Nanobody design against a dinitrogenase iron-molybdenum cofactor biosynthesis protein

The target is a dinitrogenase iron-molybdenum cofactor biosynthesis protein from Methanomicrobiales, or possibly one domain of it. Its site is mostly helical, with adjoining loops, and mixes nonpolar, polar and charged residues.

Target sequence: MRICITSKGTDPQDPVEERFGRSPYFLIIDQKTGKWTAVTNPVAADVGGVGPRAAQLLVDNDVSVVITGNVGGNARTALESAGIDVFLVREAATAASAYELYQKGSLQPLF

Starting nanobody: QVQLVESGGGLVQAGGSLRLSCVVSGSISSIGLTGWYRQAPGKQRELVAAIFTNGATYYVDSVKGRFTISKDNAKKTVYLQMNSLKPEDTADYFCNLLSGVGEILDVWGQGTQVTVSS

Computed backbone of the complex, before any changes:
């Protein structure tokens, strides 16, 4: 399973980015290997379609779960349609800590 | 190397239907999100409908139940069936392909005009 955390940077110790569709980076951890991969979100500044375009980048990277601070209505619909589960994080400073909370079952599913 | 050509636009009365086609040509190893956007005069281009690589579909609220996006992979064609058309659907319609893992391919067509008269 591959899990994405929205991040302000490319390192798992960089701060979580609250916004999904406009997040500058997607940090992806492979649960089986423990390896992190950073994907730049080139659509962060785009006008229109930000949610669906971001969701497709996650589909292309075999992501099943996204952990983020908030998700707008259009992005929620896109993620649900794409079959990607969403968990909200409010108290984690970094992608690595957000992933730890997810592993412990401490995050709330959005849907 | 990758080109998108839209067709099927035209003038139609309110309540009518049109089917837009977007033909993808060129060499492409990975087909990503394909979708239809529209732009009315003086407005920003907005997403209308999209189909993901896994076959899932997305629609903006204003077109749900009226528009249907689909694709035919053998013909490399994406369709937008537009039913119950309204004057506010009047716009230039553009096909977009966002594709690639790691390296993003973001291609636009030249557009096809849809005009819905009252």
């Amino acid at each position: 399973m591959r899990i994405c955390i929205t991040s302000k940077g490319t390192d798992p110790q960089d701060p979580v980015e609250e916004r999904f569709g406009r997040s500058p980076y997607f940090l992806i951890i492979d649960q089986k290997t423990g390896k992190w991969t950073a994907v730049t979100n080139p659509v962060a500044a785009d006008v229109g379609g930000v949610g669906p375009r971001a969701a497709q980048l996650l589909v292309d990277n075999d992501v099943s779960v996204v952990i983020t601070g908030n998700v707008g209505g259009n992005a929620r619909t896109a993620l649900e349609s794409a079959g990607i589960d969403v968990f909200l994080v409010r108290e984690a400073a970094t992608a690595a800590s957000a992933y730890e909370l997810y592993q412990k079952g401490s995050l709330q599913p959005l849907f | 190397q990758v080109q998108l050509v839209e067709s099927g636009g035209g003038l139609v009365q309110a309540g009518g239907s049109l089917r837009l086609s977007c033909v993808v040509s060129g060499s492409i190893s990975s087909i990503g999100l394909t979708g239809w956007y529209r732009q009315a005069p003086g407005k920003q281009r907005e997403l209308v409908a999209a189909i993901f690589t896994n076959g899932a579909t997305y629609y903006v609220d204003s077109v749900k139940g009226r528009f249907t996006i689909s694709k035919d992979n053998a013909k490399k064609t994406v369709y937008l069936q537009m039913n119950s058309l309204k004057p506010e659907d009047t716009a230039d319609y553009f096909c977009n392909l966002l594709s690639g893992v790691g390296e993003i391919l973001d291609v636009w067509g030249q557009g096809t005009q849809v005009t819905v008269s009252s």

All structures and binding effects here are computed and await experimental testing. Each trial alters the template, the best design so far. Substitutions are always in the binder, and numbering is sequential along each chain.

Trial 1. What does Phe52 to Leu do in the binding loop CDR2?

Result: Predicted binding is weaker, so Phe52 stays. Its ring lies against target Pro52, Ala55, Gln56, Ala78 and Ala82. Leucine may cover this largely nonpolar patch less well, but the variant cannot be placed reliably.

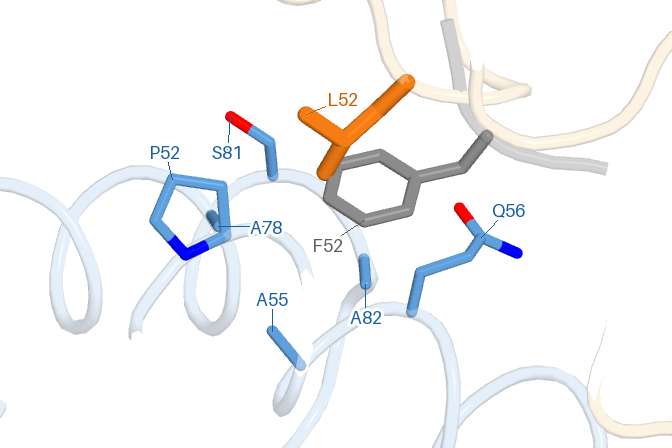
Phe52 to Leu, with the old side chain gray, the new orange, and target Pro52, Ala55, Gln56, Ala78 and Ala82 blue. In every panel, a dashed line is a polar contact in that particular model; the text follows the consensus of the predictions, so the two can differ.

Trial 2. How do Phe52 to Ile, Ala56 to Gly and Tyr58 to Phe fare in CDR2?

Result: This better predicted binder becomes the template. Ile52 only grazes the patch, and Gly56 brushes target Ser81. Lacking a hydroxyl, Phe58 loses the hydrogen bond to target Asn74 but still meets Pro52, Thr77 and Ala78. These thinner contacts do not explain the gain.

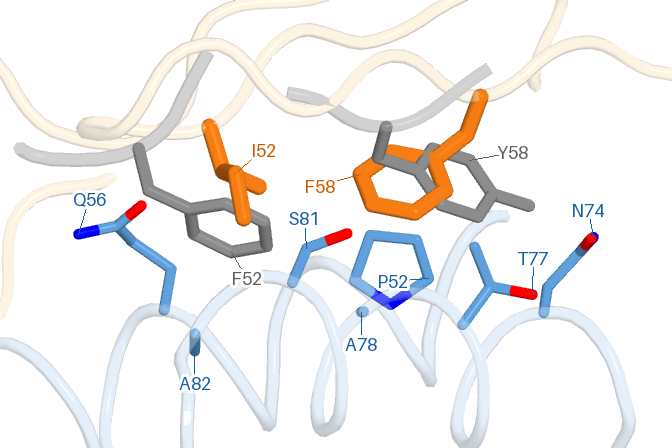
Tyr58 to Phe and Phe52 to Ile, with target Pro52, Asn74, Thr77 and Ala78.

Trial 3. What follows from Gly32 to Asp in CDR1, with Asn96 to Leu and Leu98 to Tyr in CDR3?

Result: The set is computed to be very unfavorable and is dropped. No dependable pose emerges. Leucine's side chain cannot replace Asn96's hydrogen bond to target Arg53, which is one possible cause.

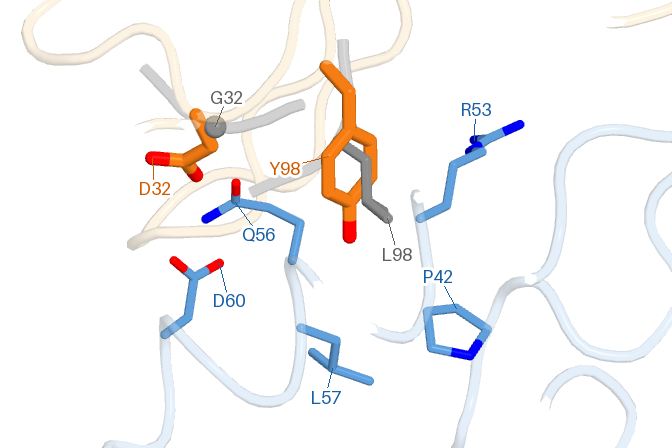
Leu98 to Tyr and Gly32 to Asp, near target Arg53, Gln56, Leu57 and Asp60.

Trial 4. What about Leu98 to Ile with Ile104 to Val in CDR3?

Result: The pair is inferior by the score, and the template stands. Both positions keep their partners among target Pro42, Arg53 and Leu57, and Ile98 newly reaches Pro42, so the contacts leave the decline unexplained.

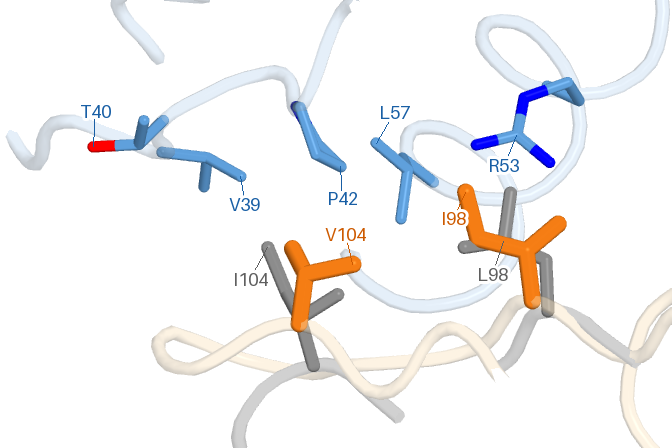
Leu98 to Ile and Ile104 to Val, beside target Pro42, Arg53 and Leu57.

Trial 5. How does the template respond to Phe58 to Tyr and Gly100 to Asp?

Result: Predicted binding is much weaker, and neither is kept. The pose is uncertain. Gly100's backbone bonds to target Asp60 in the template, so an aspartate here could be repelled, although its effect is not isolated.

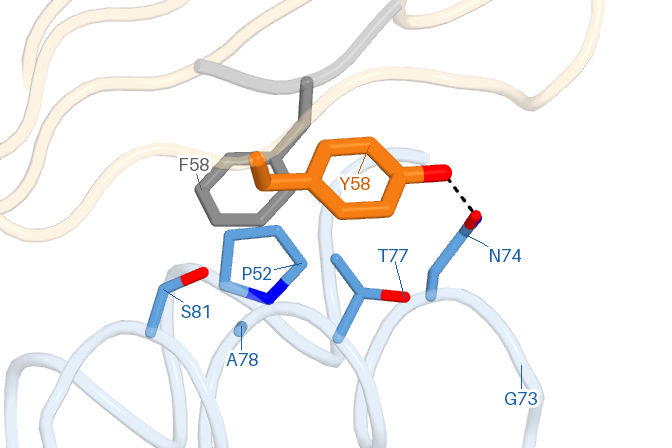
Phe58 to Tyr, with target Pro52, Asn74, Thr77 and Ala78.

Trial 6. What is the effect of Gly56 to Asp with Ser99 to Thr?

Result: They are predicted to be very harmful and are discarded. Gly56 and Ser99 only skim target Ser81 and Asp60, respectively. Larger residues might disturb the loops, but there is no trustworthy pose to check.

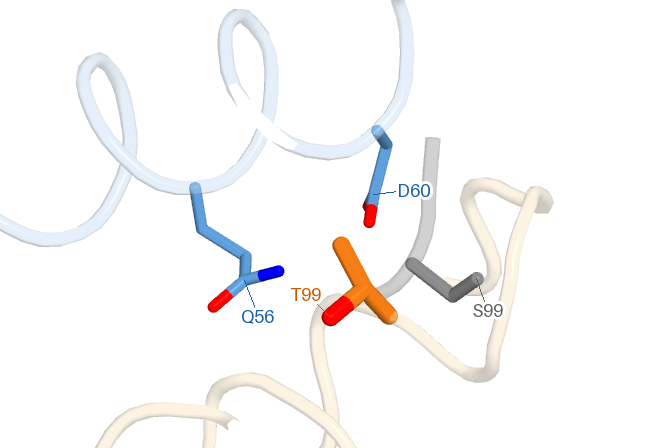
Ser99 to Thr, laid onto the template's pose, near target Gln56 and Asp60.

Trial 7. What happens with Thr53 to Ser in CDR2 and Leu98 to Phe in CDR3?

Result: Predicted binding is stronger, and both enter the template. Ser53 preserves the backbone and side-chain hydrogen bonds to target Gln56. Phe98 keeps target Arg53 and Leu57 while adding Val43 and Gln56, suggesting that a broad ring suits this surface.

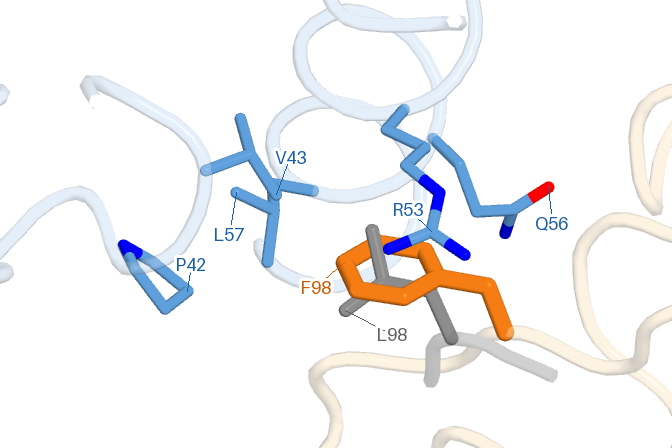
Leu98 to Phe, among target Val43, Arg53, Gln56 and Leu57.

Trial 8. How do Phe58 to Leu and Phe98 to Met compare with the template?

Result: The variant is a poorer predicted binder, so both rings remain. Leu58 trades target Asn74 for Ala78. Met98 gains a backbone hydrogen bond to target Arg53 but leaves Val43, Gln56 and Leu57. Lost aromatic packing may outweigh the new bond.

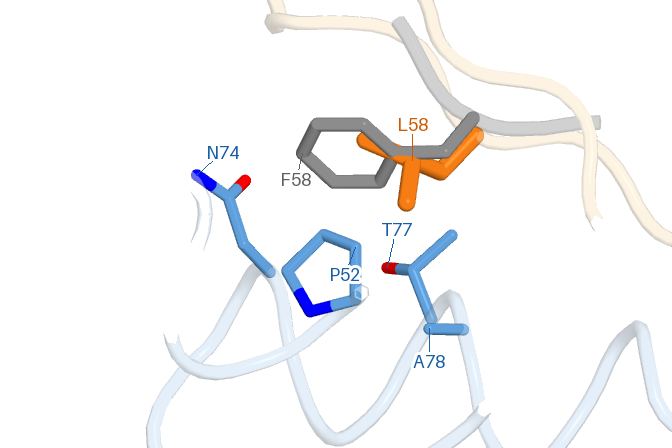
Phe58 to Leu, beside target Pro52, Asn74, Thr77 and Ala78.

Trial 9. What does Ala50 to Arg do in CDR2?

Result: It is far inferior by the score, and alanine stays. Ala50 lightly touches target Pro52, where a long, charged side chain probably lacks room. The variant has no reliable pose.

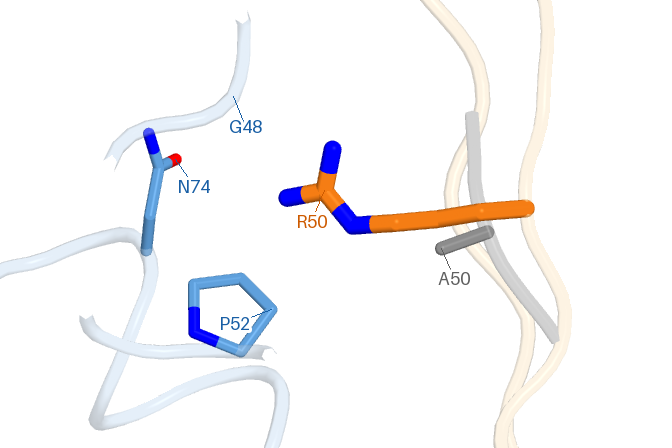
Ala50 to Arg, near target Gly48, Pro52 and Asn74.

Trial 10. What comes of Leu33 to Val in CDR1 and Asp106 to Ser in CDR3?

Result: Predicted binding is much weaker, leaving the template unchanged. The shorter Val33 holds target Arg53 and Gln56 but loses Pro52, while neutral Ser106 gives up the salt bridge to Arg53. Either loss could matter.

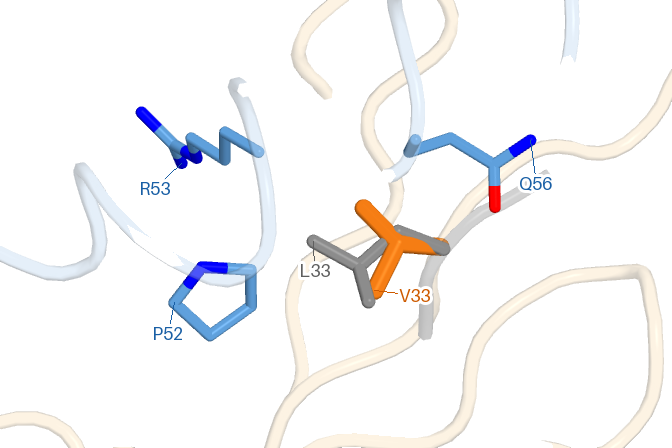
Leu33 to Val, with target Pro52, Arg53 and Gln56.

Trial 11. How do Asn54 to Asp in CDR2 and Gly100 to Ala in CDR3 perform?

Result: The pair is computed to be highly unfavorable and is set aside. Asn54's hydrogen bond to the backbone of target Ala82 disappears, plausibly because aspartate's side chain cannot donate one. Ala100 also loses glycine's backbone bond to target Asp60.

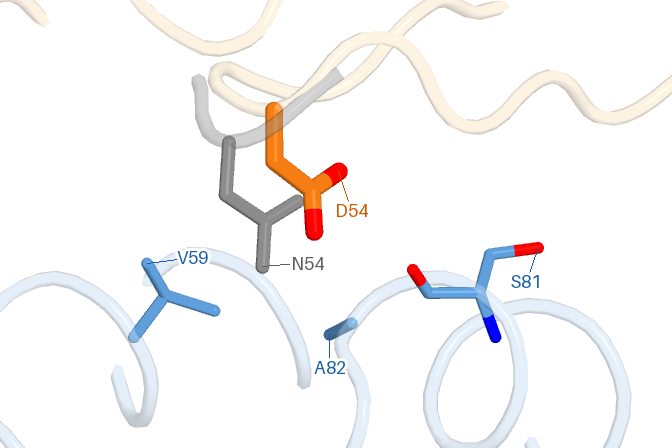
Asn54 to Asp, beside target Val59, Ser81 and Ala82.

Trial 12. What does Ser53 to Thr do alone?

Result: It is predicted to be harmful, so serine remains. Both residues make the same bonds to target Gln56. The contacts do not explain the preference, though threonine's extra methyl may fit less comfortably.

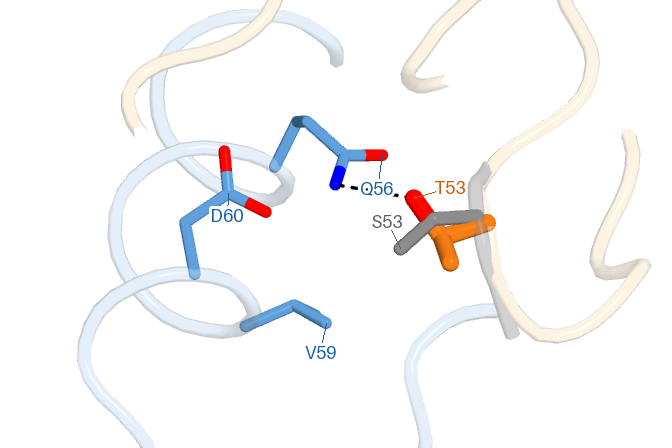
Ser53 to Thr, near target Gln56, Val59 and Asp60.

Trial 13. What about Phe98 to Leu with Gly100 to Ile?

Result: This is a poorer predicted binder and is not adopted. Of the ring's target partners, Leu98 retains only Arg53. Ile100 meets target Leu57 but forfeits the backbone bond to Asp60. Both changes may contribute.

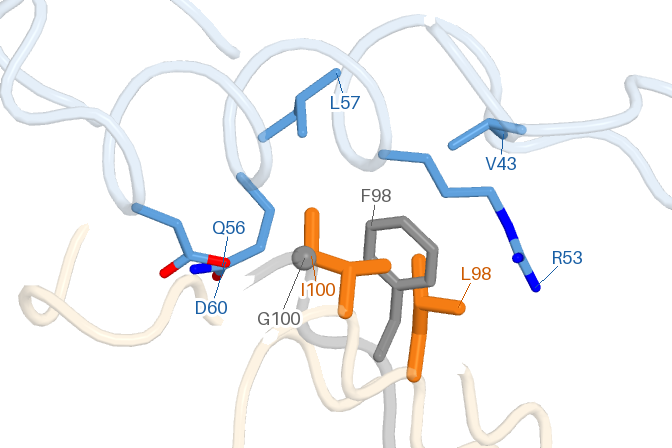
Phe98 to Leu and Gly100 to Ile, with target Arg53, Leu57 and Asp60.

Trial 14. How does Ile52 to Phe fare?

Result: It is computed to be favorable and joins the template. Ile52 rests against target Ala82, whereas the ring also covers Pro52, Ala55, Gln56, Ala78 and Ser81. This suggests that trial 2 gained through its other substitutions, although the surrounding sequence has since changed.

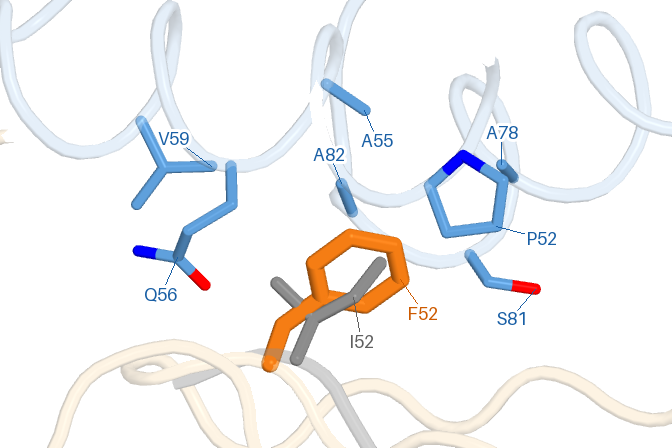
Ile52 to Phe, among target Pro52, Ala55, Gln56, Ala78, Ser81 and Ala82.

Trial 15. What follows from Phe98 to Tyr and Ser99 to Gly?

Result: The variant is superior by the score and becomes the template. Tyr98 keeps target Arg53 and Leu57 but loses Val43 and Gln56. Gly99 makes only glancing contacts, while binder Ile104 regains target Leu57. Glycine may let the loop settle differently, but neither substitution can be credited alone.

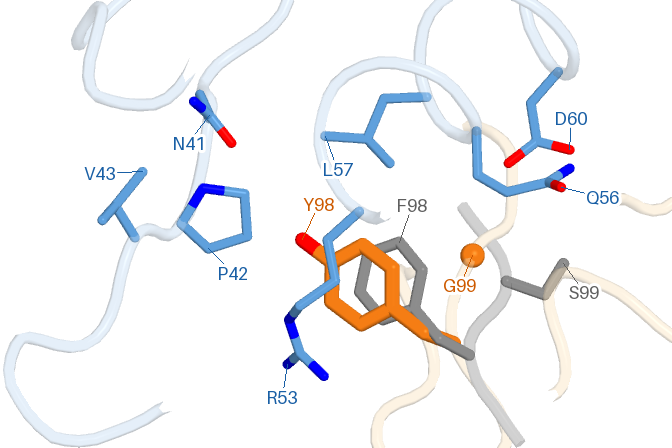
Phe98 to Tyr and Ser99 to Gly, near target Arg53, Gln56, Leu57 and Asp60.

Trial 16. What do Leu33 to Ile, Thr57 to Ile and Tyr98 to Leu do together?

Result: Predicted binding is far weaker, and none is retained. Ile33 loses target Arg53 and the backbone bond to Gln56, and Leu98 loses target Leu57. Ile57 preserves its backbone bond to target Ser81, making the other substitutions likelier causes.

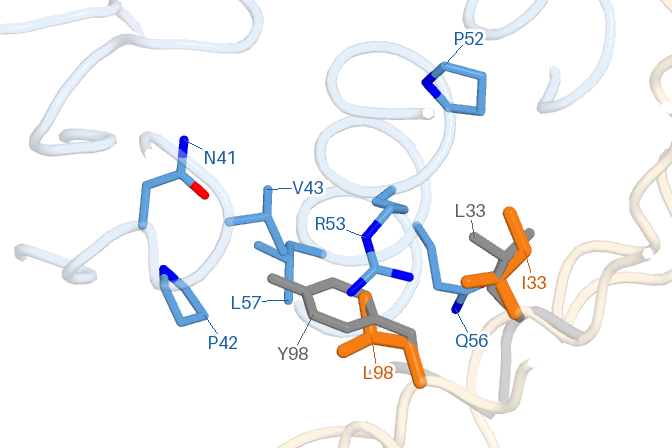
Leu33 to Ile and Tyr98 to Leu, with target Pro52, Arg53, Gln56 and Leu57.

Trial 17. What is the effect of Gly55 to Asp in CDR2 with Gly100 to Ser?

Result: The pair is predicted to be harmful, and the template holds. Binder position 55 has no stable target contact either way. Ser100 bonds to target Asp60 through its side chain instead of its backbone, while binder Tyr98 and Ile104 lose target Leu57, perhaps because CDR3 shifts.

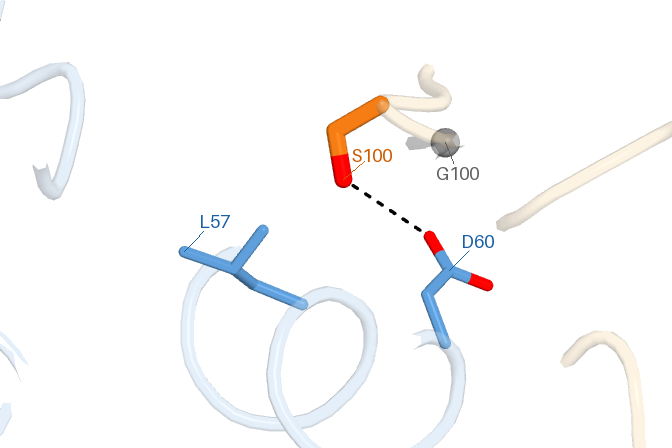
Gly100 to Ser, beside target Leu57 and Asp60.

The best design comes from trial 15 and is a far better predicted binder than the start, with a confidently modelled interface. It carries Thr53 to Ser, Ala56 to Gly, Tyr58 to Phe, Leu98 to Tyr and Ser99 to Gly.

Final nanobody: QVQLVESGGGLVQAGGSLRLSCVVSGSISSIGLTGWYRQAPGKQRELVAAIFSNGGTFYVDSVKGRFTISKDNAKKTVYLQMNSLKPEDTADYFCNLYGGVGEILDVWGQGTQVTVSS

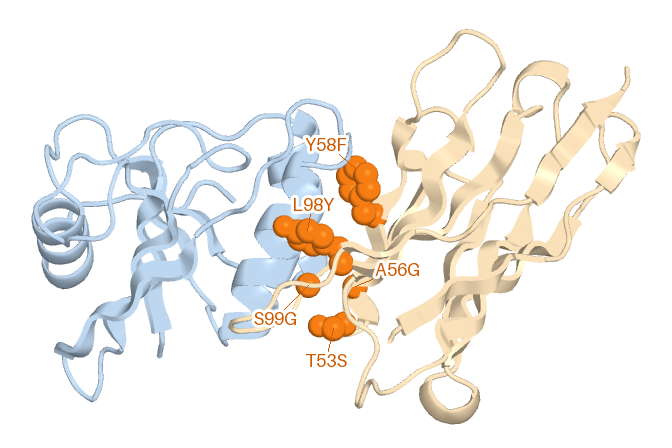
The final complex, with the target pale blue, the binder pale orange and side chains that differ from the start as orange spheres.

Against this target, the predictions favor aromatic rings: binder Phe52 on the patch around target Ala55, Ala78 and Ala82, Phe58 beside target Pro52 and Thr77, and Tyr98 or Phe98 against target Arg53 and Leu57. Binder Leu33 adds nonpolar packing on target Pro52, Arg53 and Gln56. The favored polar links join binder Ser53 to target Gln56, Asn54 to the target's Ala82 backbone, Asn96 and Asp106 to target Arg53, and the Gly100 backbone to target Asp60.

The predictions disfavor aliphatic replacements for the rings, arginine in place of the binder's small Ala50, and every tested variant that adds an aspartate or replaces Leu33 or Gly100. Only the preferences at binder positions 50, 52 and 53 rest on single substitutions; the others are inferred from combinations.